Mutational analysis of a nanobody against a RelE/StbE family toxin

Target, a bacterial mRNA interferase toxin of a type II toxin-antitoxin system: MREVIITSSFKKDYKRLKRSARYNMDELQKVVEQLSISILPLAQKYRDHSLTGNLNYCRECHIRPDWLFIYRLDENDLVLVRTGSHSDLSNLQNG

Starting nanobody (VHH): EVQLVESGGGLVQAGGSLRLSCVASGITISGRFMAWYRQPPGNERDWVATIGYTGTNSADSVKGRFTVSRDNAKNTLYLQMNSLEPEDTATYYCWDFLDFIWGQGTLVTVSS

The site comprised target helix residues K11, Y14, K18, M25, D26, Q29, V32, E33, Q34 and I37, strand residues E3, V4, I6 and L80, and loop residues M1, R2 and I39. Initially, the nanobody's CDR3 covered the region around target I6 and Y14, CDR1 lay against Q29, and CDR2 met E33 and M1. Numbering is sequential along each chain and follows no antibody scheme.

All structures and binding outcomes described here were computed, and none was measured. Each candidate carried nanobody mutations made on the best design so far, called the parent.

1. G52Y, T54P and D99I together ranked far worse than the starting design. In the parent, binder T54 hydrogen-bonded to target E33 and binder D99 formed a salt bridge with target K18. Proline lacks a hydroxyl and a backbone NH, and isoleucine is uncharged, so both interactions may have suffered, but the complex could not be modelled reliably.

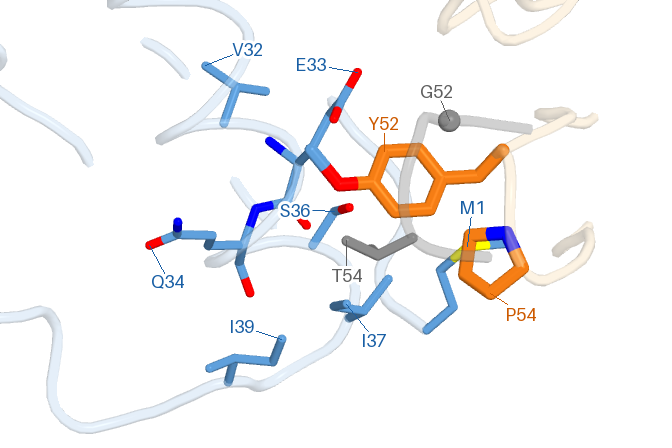
G52Y and T54P near target M1, E33 and I37, with old side chains gray, new ones orange and target residues blue. Throughout, dashed lines are the polar contacts of just the one model drawn; a bond that most other predictions lack is treated as absent in the text.

2. The candidate with G52D, Y53F and F100Y was far inferior by the score. Its placement on the target was uncertain. An aspartate at binder position 52 might repel nearby target E33, although the effects of the three mutations could not be separated.

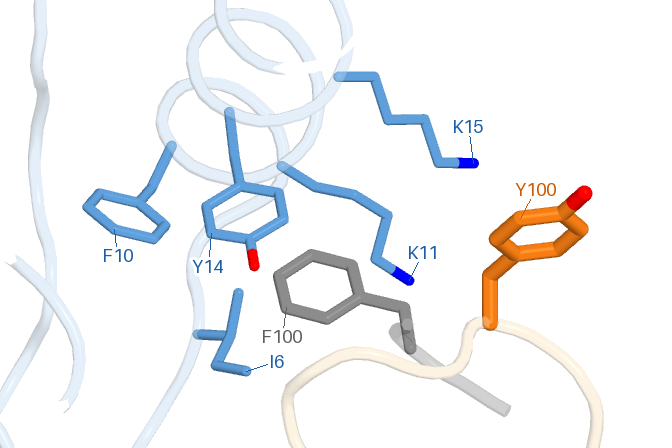
F100Y laid onto the parent's pose, beside target I6, K11 and Y14.

3. F97N ranked far worse. Binder F97 in CDR3 had rested against target I6, Y14, Q29, V32 and L80, a largely nonpolar patch. The candidate gave no dependable structure, but a small, polar asparagine would presumably leave much of that surface uncovered.

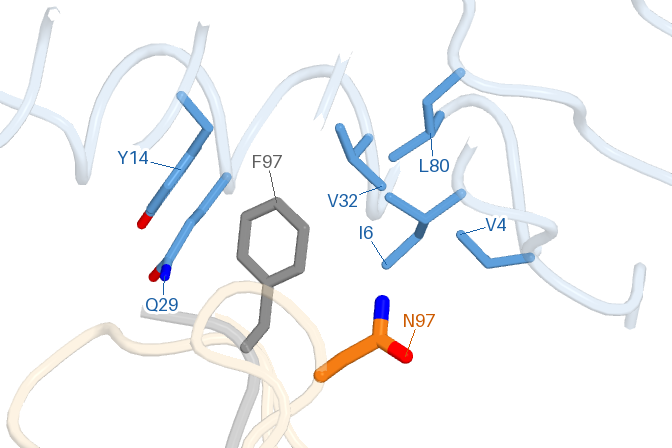
F97N among target I6, Y14, Q29, V32 and L80.

4. With F97D, the design ranked far below the parent. No binding mode was clearly predicted. Besides removing the ring, the mutation would bring a charge next to target I6, V32 and L80, which offer little to replace the water around a carboxylate.

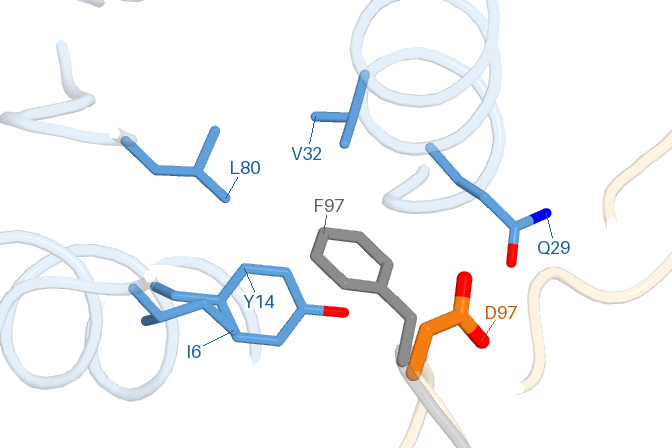
F97D superimposed on the parent's pose, with target I6, Y14, V32 and L80.

5. L98K in CDR3 was inferior by the score. The lysine kept the backbone hydrogen bonds to target Y14 and K18 and formed a salt bridge with D26, while binder G31 gained a backbone hydrogen bond to target Q29. However, leucine's packing against target M25, D26 and Q29 disappeared, and the new polar contacts apparently did not compensate.

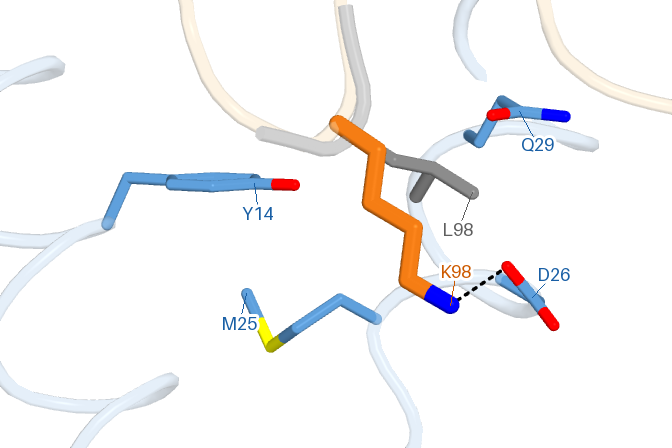
L98K beside target Y14, M25, D26 and Q29.

6. Combining F33Y, F97E and F100Y gave a candidate that ranked far worse. Each mutation made an interface phenylalanine more polar, and the resulting model was too uncertain to interpret. The charge at binder position 97 was a plausible cause, given candidate 4, but the tyrosines may also have contributed.

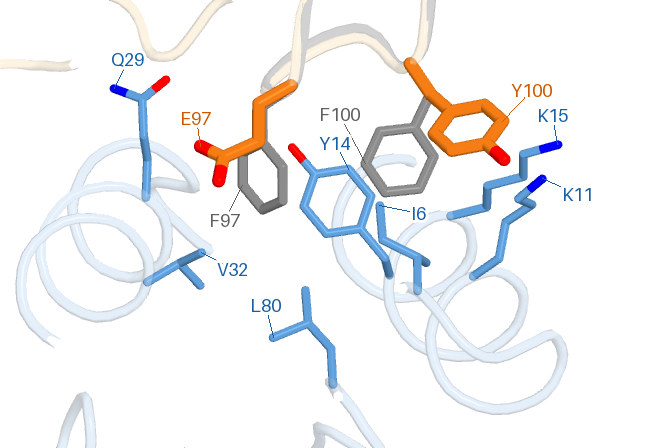
F97E and F100Y overlaid on the parent's pose, near target I6, K11, Y14 and L80.

7. G55L in CDR2 was far inferior to the parent by the score. Binder G55 had only grazed target E33, so its contacts did not explain the result, and the candidate could not be placed with confidence. The loop may have needed glycine's small size or backbone flexibility.

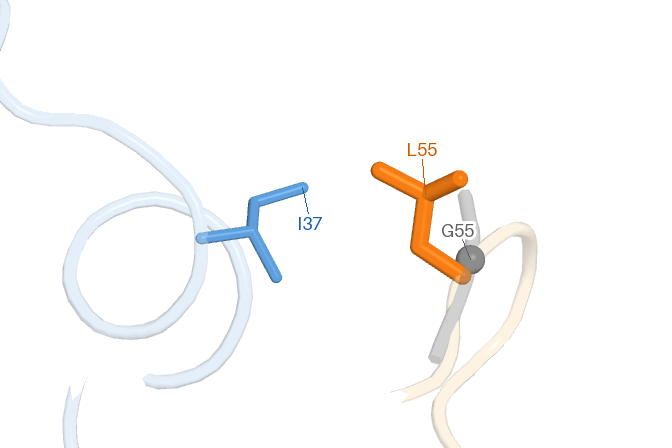
G55L next to target I37.

8. G52L, T56S and F100H jointly ranked far worse. No trustworthy complex emerged. Binder G52 and T56 had been marginal to the interface, whereas F100 had lain against target I6, K11 and Y14. The more polar histidine may have suited that surface poorly, though it was not tested alone.

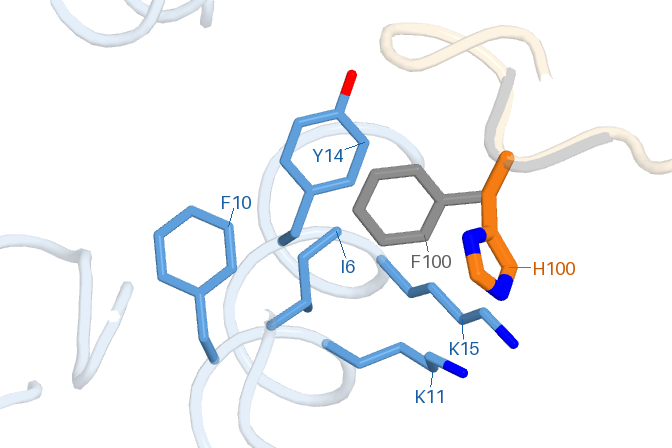
F100H placed on the parent's pose, with target I6, K11 and Y14.

9. By the score, F33T in CDR1 was far inferior. Binder F33 had covered target V4, Q29, V32 and E33 and made a backbone hydrogen bond to Q29. The new arrangement was unresolved, but short, beta-branched threonine probably could not supply comparable nonpolar contact.

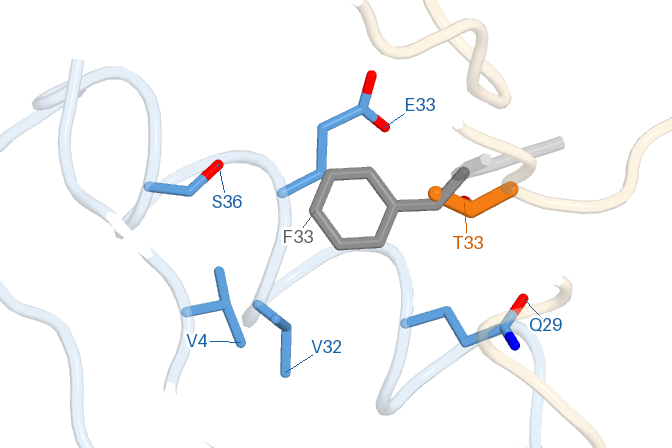
F33T facing target V4, Q29, V32 and E33.

10. F97Y ranked far worse than the parent. Although the ring was retained, the prediction no longer settled on a reliable orientation. The patch around target I6, V32 and L80 may have had neither room nor a hydrogen-bonding partner for the added hydroxyl.

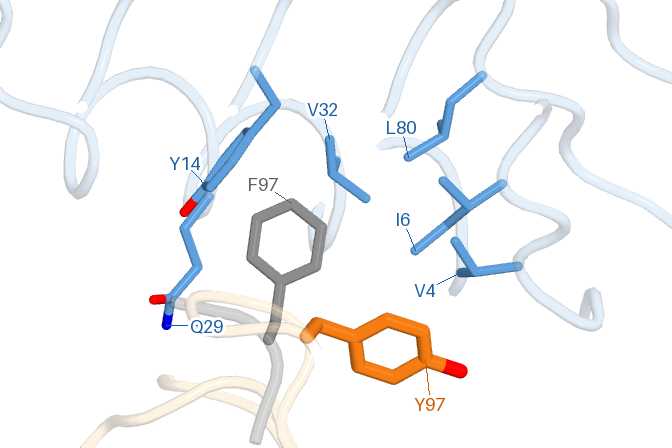
F97Y surrounded by target I6, Y14, Q29, V32 and L80.

11. F100L in CDR3 ranked better and became the parent. Phenylalanine had contacted target I6, K11 and Y14, while leucine rested only on Y14, so the contacts did not account for the gain. A smaller nonpolar side chain may have let the loop sit more comfortably.

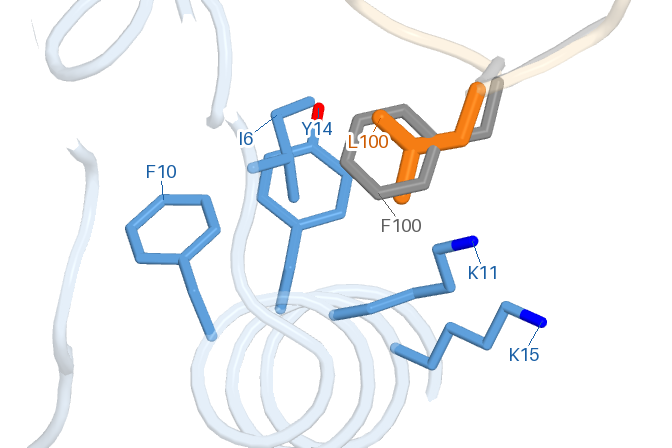
F100L alongside target I6, K11 and Y14.

12. D99E ranked about level with the new parent and was not retained. Glutamate formed the same salt bridge with target K18 as aspartate had, suggesting that the flexible lysine could accommodate either length of acid.

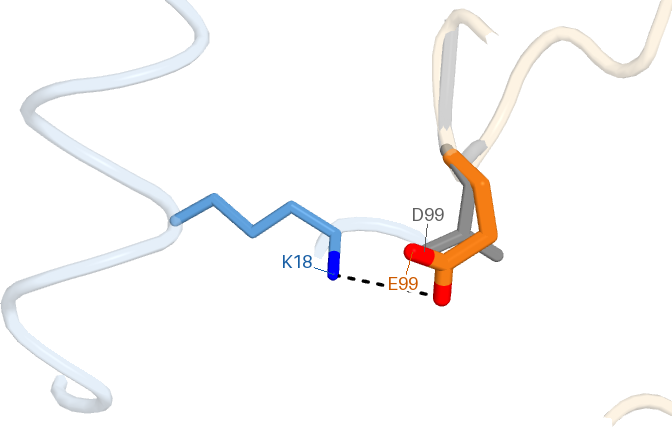
D99E opposite target K18.

13. T54L in CDR2 was superior by the score and was carried forward. It gave up threonine's side-chain hydrogen bond to target E33, kept the backbone one, and added packing against target E33, Q34 and I37. Covering this helix surface appeared to be worth more than the polar contact it replaced.

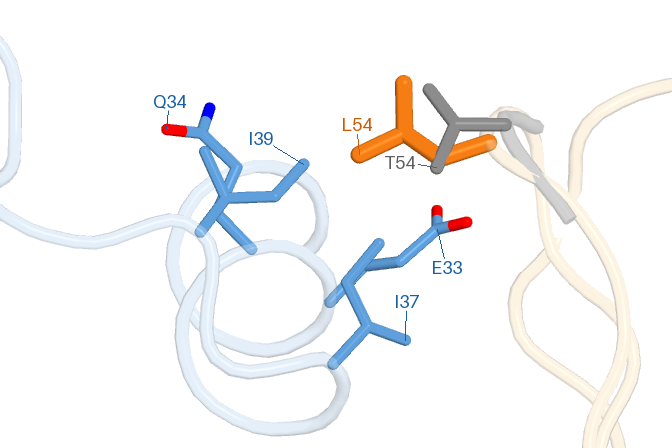
T54L with target E33, Q34, I37 and I39.

14. F33L, Y53E and D99E together ranked better, and all passed into the parent. Binder L33 kept its backbone hydrogen bond to target Q29 and its packing on Q29 and E33, exchanging contact with V4 for V32. Binder E53 preserved the backbone hydrogen bond to target E33, and E99 the salt bridge to target K18, while binder L54 lost touch with target Q34. D99E alone had been neutral, hinting that the gain arose at position 33 or 53, but neither was isolated.

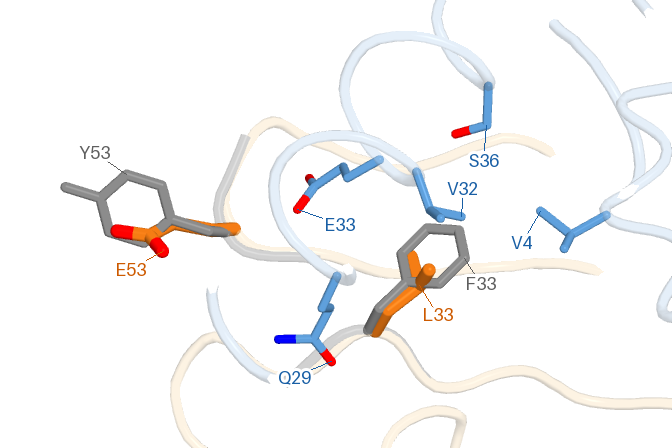
F33L and Y53E near target V4, Q29, V32 and E33.

15. The CDR2 mutation N57G proved superior by the score and was kept. Asparagine had leaned on target M1, which glycine scarcely reached. Binder T50 now packed against that methionine, and binder G55 gained a backbone hydrogen bond to target E33. Removing the side chain may have allowed CDR2 to settle closer.

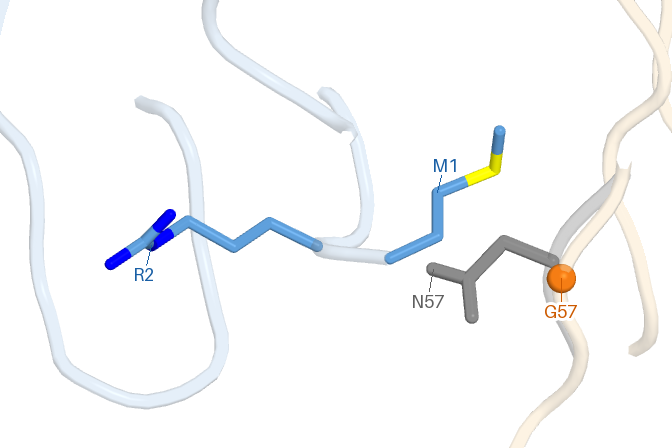
N57G beside target M1 and R2.

16. L98Y left the ranking essentially unchanged and was not adopted. Tyrosine packed against target K18, M25 and D26 and kept the backbone hydrogen bond to Y14, but lost that to K18 and the contact with Q29. Elsewhere, binder Y37 gained a hydrogen bond to target E3. Continued cover of target M25 might explain why tyrosine was tolerated where lysine had not been.

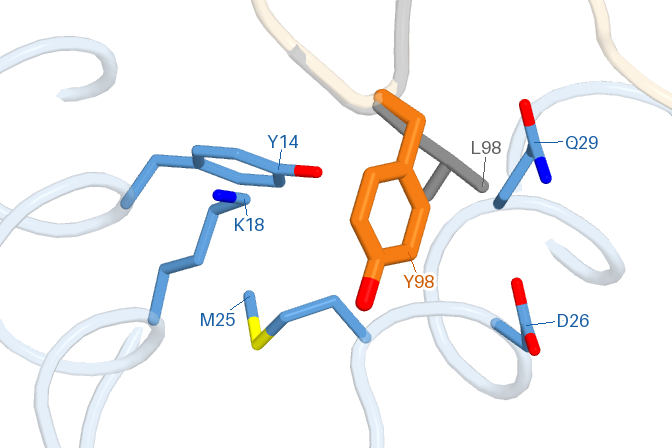
L98Y among target Y14, K18, M25, D26 and Q29.

17. F97N, made on the current parent, ranked worse. Asparagine hydrogen-bonded to and lay against target Q29 but no longer reached I6, Y14, V32 or L80. Binder L33 also lost its contacts with target Q29, and binder G55 its backbone hydrogen bond to target E33. Polar bonding again seemed a poor substitute for the ring's packing.

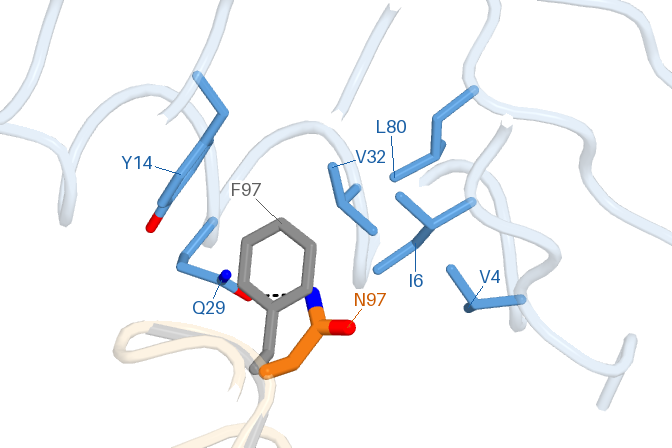
F97N with target I6, Y14, Q29, V32 and L80.

18. The candidate carrying G52L, E53Y and L54G was comparable by the score, and the parent stood. Binder L52 packed against target M1, E33 and I37, while binder positions 53 to 55 lost their backbone hydrogen bonds to E33 and G54 made no lasting contact. Binder L33 and F97 lost packing on target E33 and Y14, respectively. New hydrogen bonds joined binder G31 to target Q29 and binder Y37 to target E3 and V4. Leucine at 52 may have partly replaced the one removed from 54.

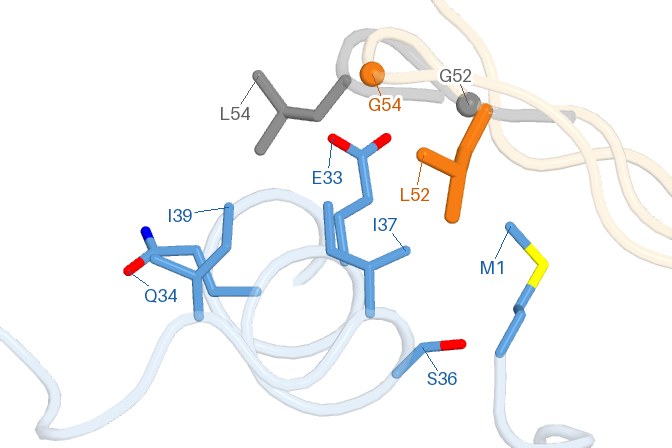
G52L and L54G near target M1, E33, Q34 and I37.

The best design was candidate 15, which carried F33L, Y53E, T54L, N57G, D99E and F100L. It ranked far better than the starting nanobody, and its interface was predicted with confidence.

Final sequence: EVQLVESGGGLVQAGGSLRLSCVASGITISGRLMAWYRQPPGNERDWVATIGELGTGSADSVKGRFTVSRDNAKNTLYLQMNSLEPEDTATYYCWDFLELIWGQGTLVTVSS

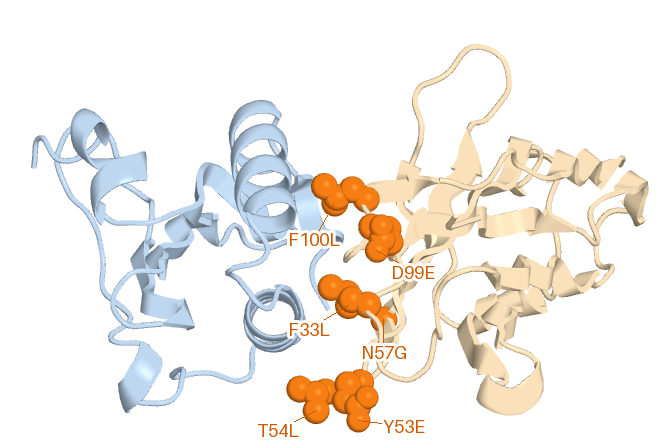
The final complex, with the target pale blue, the binder pale orange and side chains that differ from the start as orange spheres.

Overall, the predictions favored a binder with phenylalanine at position 97, covering target I6, Y14, Q29, V32 and L80. Around it, they favored a bulky residue at 98 (leucine or tyrosine) against target M25 and leucine at 100 against target Y14, with either acid at 99 paired to target K18. Binder position 33 suited phenylalanine or leucine over target Q29 and E33. In CDR2, the preferred arrangement combined a leucine reaching target I37, backbone hydrogen bonds to target E33, and glycines at 55 and 57.

The predictions disfavored polar or charged replacements at binder position 97, even tyrosine, as well as threonine at 33, leucine at 55 and lysine at 98. At this site, trading nonpolar packing for a salt bridge or side-chain hydrogen bond tended to weaken predicted binding.